# Designing a minibinder against an adhesin from Halopseudomonas

Target adhesin: MSIRLSVTGLGLLLTVGAQAAGTEVSIDSSAAHYQGNLMINQASGELQQQVNARAISAGAMPAVSVGQHREGEFAIDAGADLRAHIHGASFSDGNGVLGINQGAGAGNQQINGFRLGAGARPESLDDSVLAQSAAGSSFNSAAELHGAGERLVEIDDQAFSESRGVVQLNQGAGVGNRMVNNLSIRMVE

Starting binder: SNSISFDIELNKDNKSEVTDSEDDGDENKMRFPGVPEEDMKGAKLKEAYISDEDDDFVYVILTFETKKGKEIKVELKFKKLKGSYELVDVEKV

Backbone model:
């Protein structure tokens, strides 16, 4: 009984720059006239973690628990330019609560949280937890040879024009950024 | 890492507890209509209360103090639903 040998170079191909191609995320002229709760997660690159968490309760304040945990090694081309863009009149003429997570690069952790509770509430309540943690890491050092590439976040002037709501925005162009926006409102009594 | 957080409890005595916001970076933002982004950077929420209420709506005022000591107010309009609320408008006041 014998078996063939298989492969080899295949494993090498899986580690090539395709994983480092997480260089750009773009929202272009999108989501005009949105109404209510709109949540956008857009990511390019390895180990990106994004959450929009919304809890609207009739009665007791809702508890929200989000944990983002990242382990492991990841790499990005040290000289690559990383860009996150919102172009054109994206999200114009909207209303309500808009949450946007945009991440280009690697290992970014992004949370938007919105809670709204109504009605009488007893004293005992658990606060929400929006937690981010990371273990293991490290990367190419862009500063070793050519310096870091560009890290750009950009929003066109027309974006959000005439919108009449709350915007929670996380734009990450980089590596290992940790970003949280939270708005919690309780209407007691 | 950067975090912006507002925890707001509103009650009928027109005074509410607010929890500190944390510092932010260029990459995370909370936007309110009519308020320049530079004014929200590092702003603290100083006051929140129900300013008016009718059969269909509840109105909430949030008062921020910018890093330069200026006061900014926004009004949130909530539509009353069966047992809950929907945010339907925000306006700088």
């Amino acid at each position: 009984m014998s078996i063939r040998l298989s492969v080899t170079g295949l494993g090498l191909l899986l580690t090539v720059g395709a994983q480092a191609a997480g260089t750009e995320v773009s929202i272009d002229s999108s989501a005009a006239h949105y109404q209510g709760n709109l949540m956008i997660n857009q990511a390019s690159g390895e180990l990106q973690q994004q959450v929009n968490a919304r809890a609207i309760s009739a009665g007791a304040m809702p508890a929200v628990s989000v944990g983002q945990h990242r382990e492991g090694e990841f790499a990005i081309d040290a000289g690559a330019d990383l860009r996150a863009h919102i172009h054109g009149a994206s999200f114009s003429d909207g209303n309500g609560v808009l949450g946007i997570n945009q991440g280009a690069g690697a290992g970014n952790q992004q949370i938007n949280g919105f809670r709204l509770g109504a009605g009488a509430r007893p004293e005992s309540l658990d606060d929400s937890v929006l937690a981010q943690s990371a273990a293991g890491s490290s990367f190419n050092s862009a500063a070793e040879l050519h310096g870091a590439g560009e890290r750009l976040v950009e929003i066109d002037d027309q974006a959000f024009s005439e919108s009449r709501g709350v915007v929670q925005l996380n734009q990450g162009a980089g590596v290992g950024n940790r970003m949280v926006n939270n708005l919690s409102i309780r209407m007691v009594e | 890492s950067n975090s912006i957080s507002f925890d707001i409890e509103l009650n009928k005595d027109n005074k509410s507890e607010v929890t500190d916001s944390e510092d932010d970076g260029d990459e995370n933002k909370m936007r309110f209509p009519g308020v320049p982004e530079e004014d929200m950077k590092g702003a603290k929420l100083k006051e929140a209360y129900i300013s008016d209420e009718d059969d269909d709506f509840v109105y909430v005022i949030l008062t921020f103090e910018t890093k330069k000591g200026k006061e900014i107010k926004v009004e949130l309009k909530f539509k009353k639903l069966k047992g809950s609320y929907e945010l339907v408008d925000v306006e700088k006041v």

All structures and outcomes here were computed by a predictive model rather than measured, and real binding may differ.

1. The first step changed the binder with D89F. Asp89, in a strand, had formed a salt bridge with the target's Arg164. The variant came out behind the starting design in the prediction and was dropped. Phe89 still lay against the arginine, but a neutral ring cannot pair with its charge, which probably explained the loss.

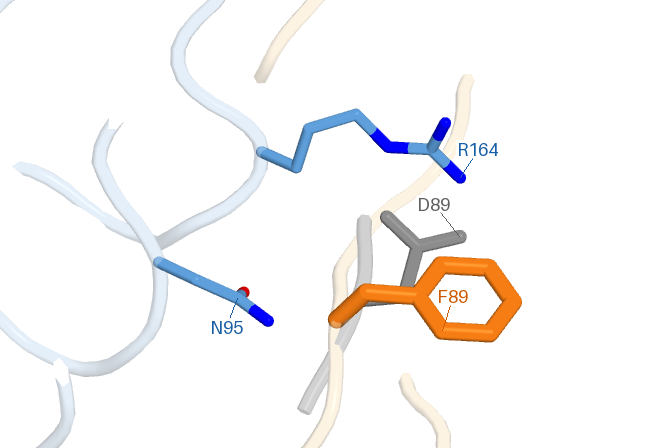
D89F beside the target's Asn95 and Arg164, with the old side chain gray, the new one orange and target residues blue, as in every close-up. Only one of the repeated predictions is pictured each time, with dashes for its possible hydrogen bonds; only those that persist from model to model count as bonds in the text.

2. L10R altered the binder's first strand, where Leu10 had made backbone hydrogen bonds with the target's Arg186 and Val188 and rested against Met187. This change was expected to hurt badly and was discarded. The model could no longer place the binder reliably, perhaps because a long, charged side chain was ill suited to the nonpolar spot beside the methionine.

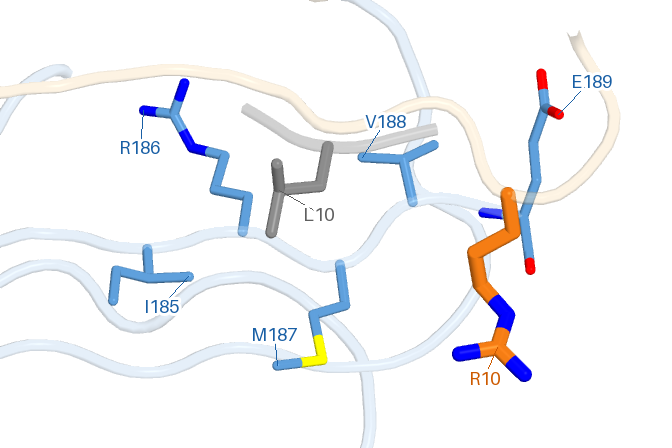
L10R overlaid on the earlier pose, with target residues Ile185 through Glu189.

3. D89Q returned to the binder's Asp89 and its salt bridge with the target's Arg164. The prediction put it behind, so aspartate stayed. Gln89 only grazed the arginine. Since both a polar and an aromatic replacement had fallen short, the negative charge was likely what mattered.

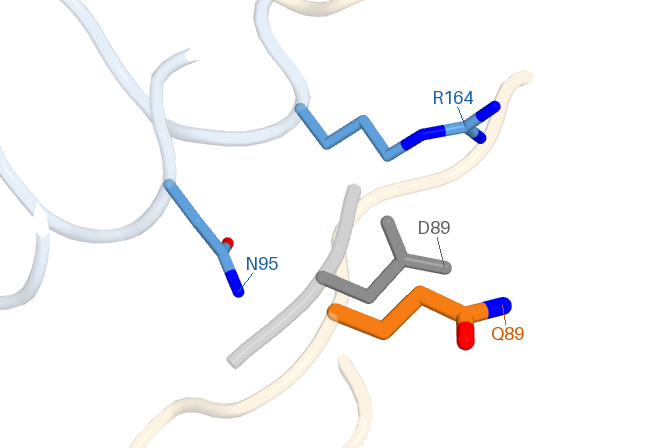
D89Q with the target's Asn95 and Arg164.

4. P33Q replaced a binder loop proline that had leaned on the target's Arg164 and Gly165. It was expected to hurt and was not kept. Gln33 touched the target's Ser163 and Arg164 but lost Gly165, suggesting that a long side chain did not favor a close approach to that glycine.

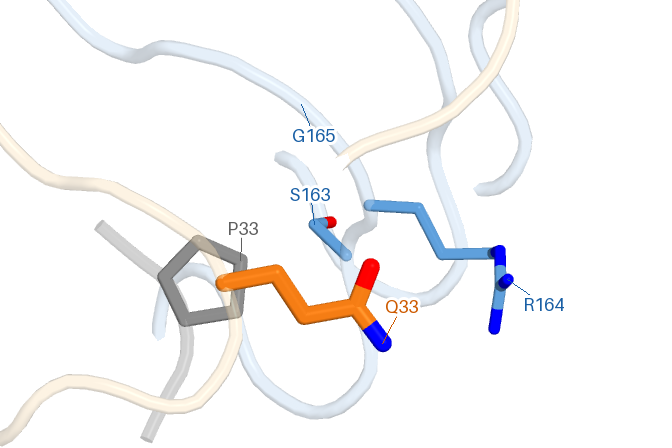
P33Q with the target's Ser163, Arg164 and Gly165.

5. E27K reversed a charge in a binder loop. Glu27 had lain against the target's Gln171 and hydrogen-bonded to it, backbone to backbone. The variant came out ahead in the prediction and became the best design so far. Lys27 kept the backbone bond while lying against the target's Asn177 and Met179, and the binder's Asn2 also met Met179. Lysine's long, flexible hydrocarbon stem may have suited this surface, though the charge reversal could also have contributed.

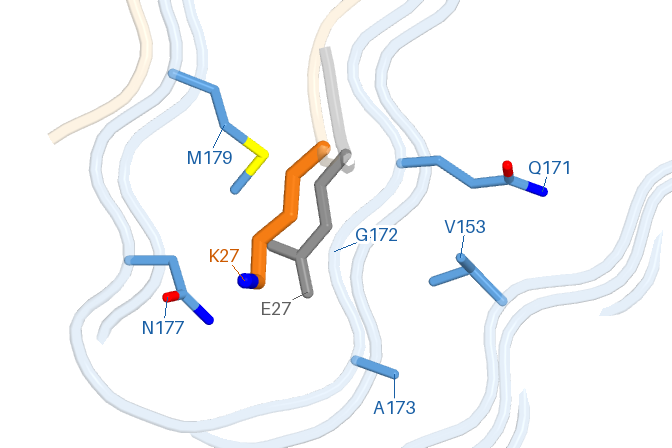
E27K with the target's Val153, Gln171, Gly172, Ala173, Asn177 and Met179.

6. E17K reversed another charge, at a binder strand position with no persistent target contact. It was expected to help, and it joined E27K in the best design so far. Lys17 made no lasting contact either, although the binder's Asp89 now nestled against the target's Arg164. The contacts did not really explain the gain; a longer-range electrostatic effect was one possibility.

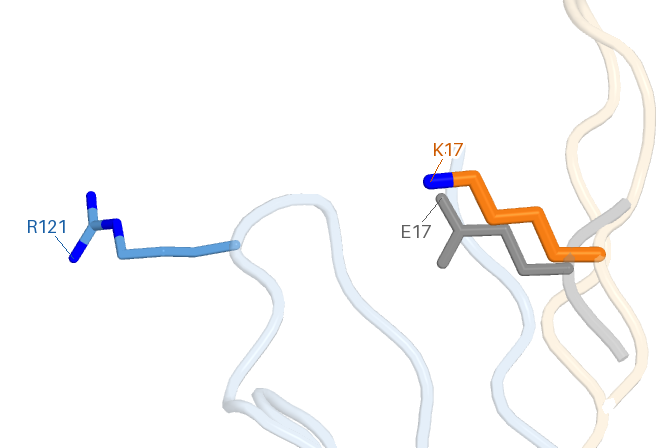
E17K with the target's Arg121.

7. K27I replaced the binder's new lysine, which had bonded to the backbone of the target's Gln171 and touched Asn177 and Met179. This variant fell far behind in the prediction, and lysine remained. Ile27 preserved those contacts, but the neighboring binder residue Asn28 lost its hydrogen bond to the target's Asn181, and the binder's Met30 left the target's Gln168. Branching close to the backbone may have strained the loop and the strand following it.

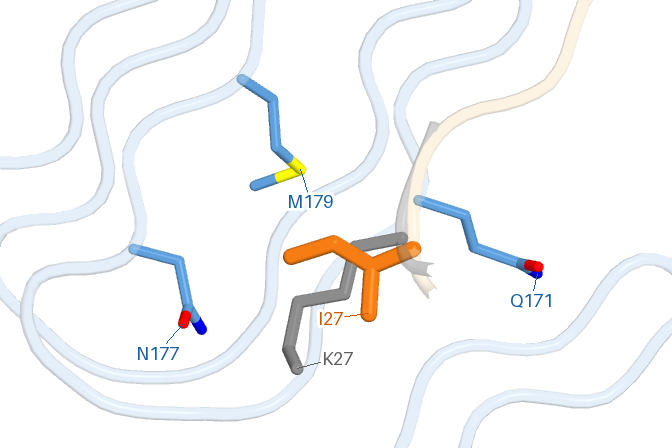
K27I with the target's Gln171, Asn177 and Met179.

8. F32I changed a binder strand residue whose ring had rested on the target's Val166. A large penalty was predicted, and the change was rejected. No dependable binding arrangement emerged. Isoleucine is also hydrophobic, so the size or flat shape of phenylalanine was probably important, whether for covering the valine or for supporting the binder's fold.

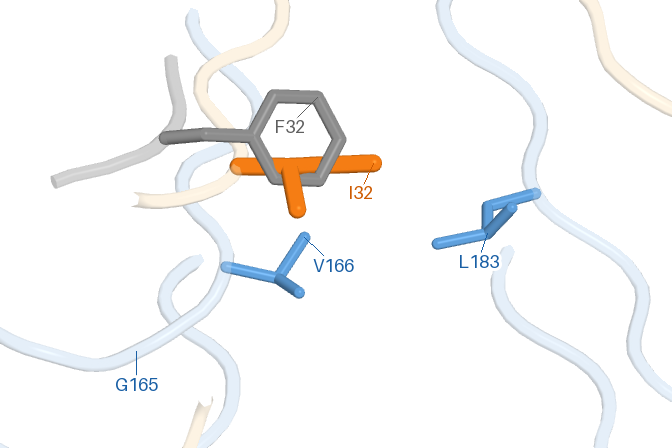
F32I with the target's Gly165, Val166 and Leu183.

9. I4N put a polar side chain into the binder's first strand, where Ile4 had made backbone hydrogen bonds with the target's Val180 and Asn182. It came out far behind in the prediction and was set aside. Asn4 kept those bonds and added one to the target's Asn181, while the binder's Asn2 lost its contact with the target's Met179 and a bond to Arg178. Isoleucine favors strands much more than asparagine does, and the new bond apparently could not make up for that.

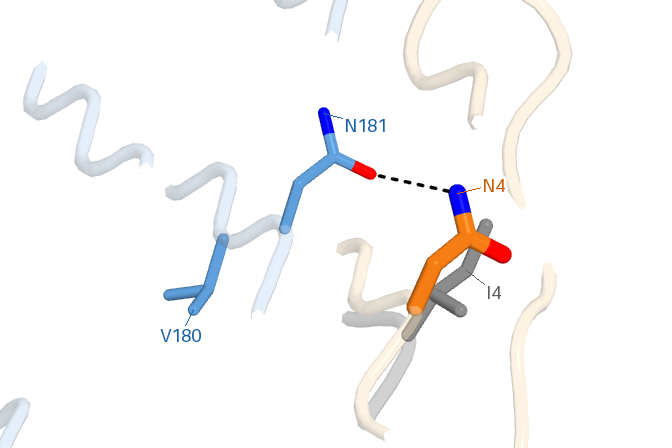
I4N with the target's Val180 and Asn181.

10. I8A shortened a side chain farther along that strand. The binder's Ile8 had paired its backbone with the target's Ser184 and Arg186 and pressed against Ile185. The change was expected to hurt, so isoleucine was retained. The binder shifted, and Ala8 merely brushed the target's Asn182 and Leu183. Hydrophobic bulk here seemed to help hold the paired strands in position.

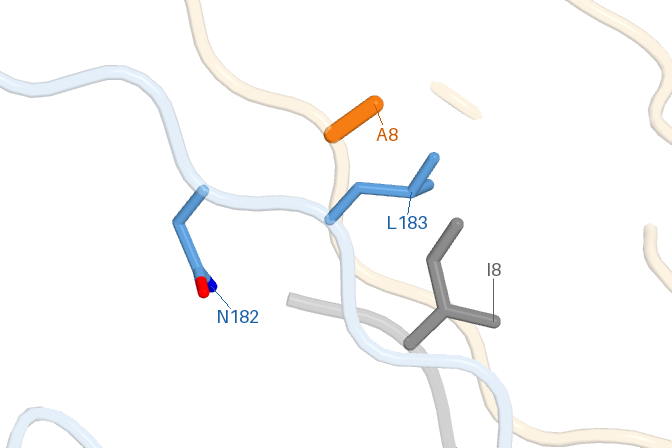
I8A with the target's Asn182 and Leu183, the old binder overlaid on the new pose.

11. F6M exchanged a ring for a flexible chain. The binder's Phe6 had made backbone hydrogen bonds with the target's Asn182 and Ser184. In the prediction, methionine came out behind and was not adopted. Met6 kept the bonds and even gained contact with the target's Leu183, so the contacts did not account for the result. The ring may have been bracing the binder's own structure.

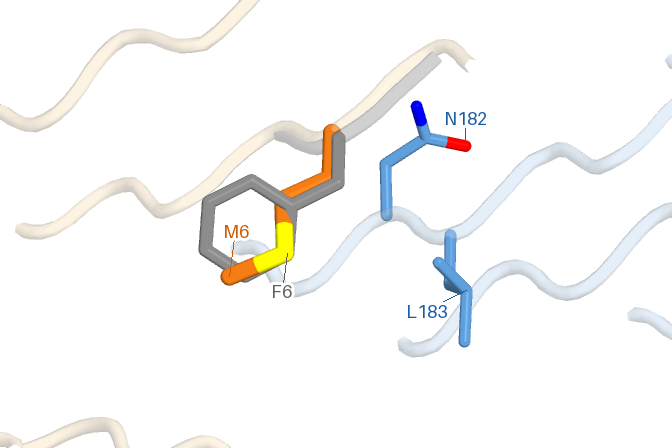
F6M with the target's Asn182 and Leu183.

12. V90Y enlarged a binder strand residue. Val90 had bonded to the backbone of the target's Arg164 and sat against Arg164 and Gly165. The change was expected to hurt severely and went no further. The model found no trustworthy placement for the binder, plausibly because tyrosine was too bulky where the two backbones drew close.

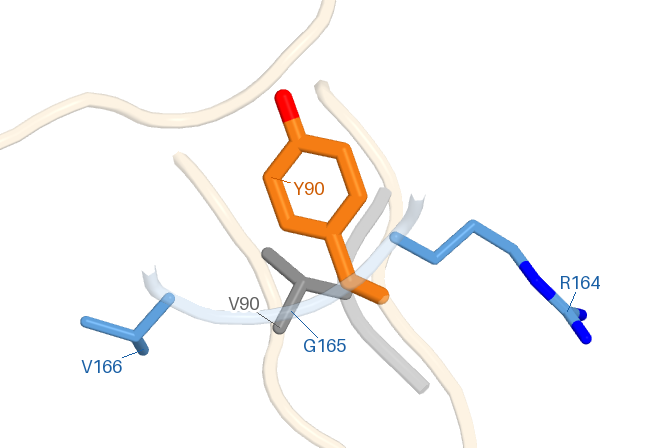
V90Y with the target's Arg164, Gly165 and Val166.

13. F6S revisited the binder's Phe6, whose backbone had paired with the target's Asn182 and Ser184. Serine left the design far behind in the prediction, and phenylalanine stayed. The binding arrangement became uncertain. Taken with the milder loss from methionine, this suggested that the position needed a large hydrophobic side chain, preferably the ring.

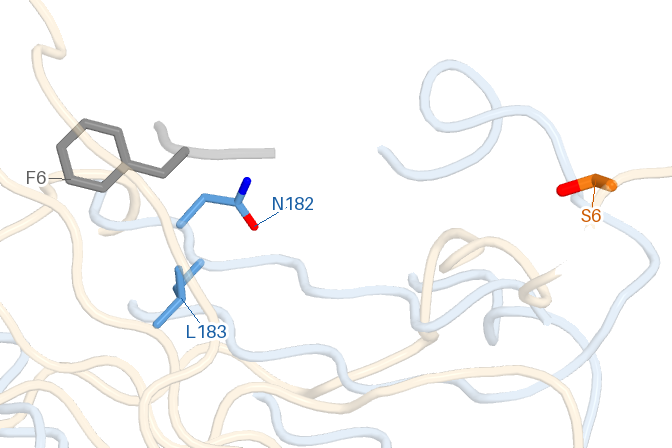
F6S overlaid on the earlier pose, with the target's Asn182 and Leu183.

14. E9V removed a charge from the binder's first strand. Glu9 had formed a salt bridge with the target's Arg186 and lain against both Arg186 and Val188. This was expected to hurt greatly, and it was abandoned. Val9 touched only Val188. Although valine suits strands, it has neither glutamate's reach nor its charge, and losing the arginine was the likely cost.

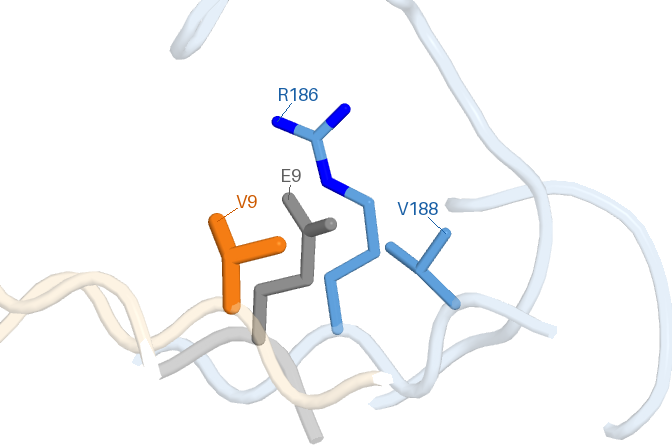
E9V with the target's Arg186 and Val188.

15. K27W placed a large ring system where the binder's Lys27 had met the target's Gln171, Asn177 and Met179. The prediction came out about level, and the best design so far kept its lysine. Trp27 retained those partners and spread onto the target's Val153, Gly172 and Ala173, but contacts elsewhere slipped, including that of the binder's Met30 with the target's Gln168. Gains and losses may have cancelled. Like lysine, and unlike isoleucine, tryptophan does not branch at its first side-chain carbon, which might explain why it was tolerated.

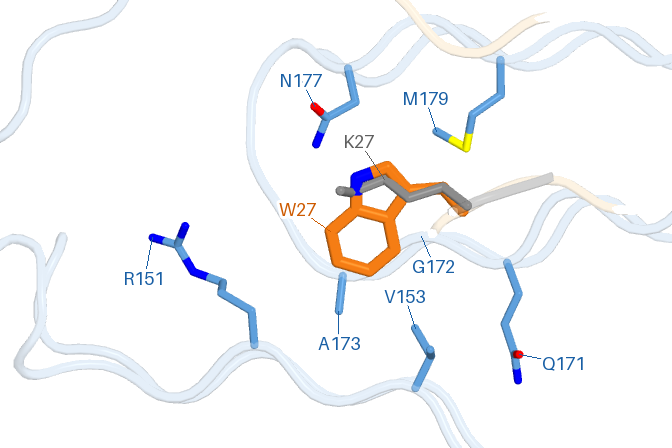
K27W with the target's Arg151, Val153, Gln171, Gly172, Ala173, Asn177 and Met179.

16. P33G removed the ring of the binder's Pro33, which by then had been touching the target's Ser163, Arg164 and Gly165. Glycine came out ahead in the prediction and was carried forward. Gly33 made a backbone hydrogen bond with the target's Gly165, as did the binder's Val90, and the binder's Phe32 reached the target's Leu183, although some nearby contacts were lost. Glycine has the backbone NH that proline lacks. Glutamine has one too, yet it had not helped, so glycine's small size and flexibility probably allowed the bond to form.

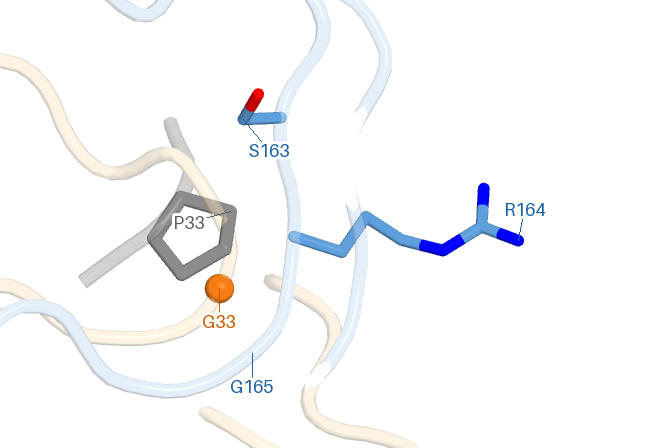
P33G with the target's Ser163, Arg164 and Gly165.

The best design overall combined E17K, E27K and P33G. It came out far ahead of the starting design in the prediction, with a confidently modelled interface.

Final binder: SNSISFDIELNKDNKSKVTDSEDDGDKNKMRFGGVPEEDMKGAKLKEAYISDEDDDFVYVILTFETKKGKEIKVELKFKKLKGSYELVDVEKV

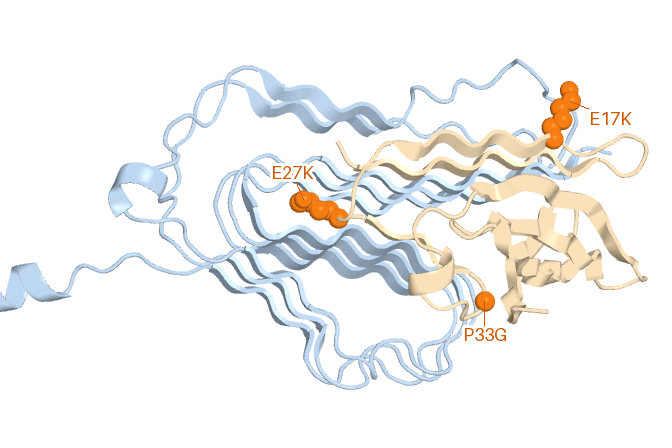
The final complex, with the target pale blue, the binder pale orange and the side chains changed from the start as orange spheres.

The predictions favored a binder that paired its backbone with two stretches of the target: binder residues 2 to 10 along the target's Arg178 to Val188, and binder residues 27 to 34 along the target's Gln171 back to Ser163. In the first binder strand, they preferred hydrophobic side chains at alternating positions, namely Ile4, Phe6, Ile8 and Leu10, the last two meeting the target's Ile185 and Met187. They also favored acidic residues opposite the target's arginines, with the binder's Glu9 at Arg186 and Asp89 at Arg164.

Around the target's Gly165 and Val166, the preferred binder residues were an aromatic Phe32, a flexible Gly33 and a compact Val90. Binder position 27 did equally well with lysine or tryptophan, and lysine was favored over glutamate at position 17 for reasons that stayed unclear. The predictions argued against small or polar replacements for the first strand's hydrophobic residues, neutralizing either salt bridge, isoleucine at 27 or 32, glutamine at 33, and a bulky ring at 90. An added contact was not enough on its own to improve the predicted binding.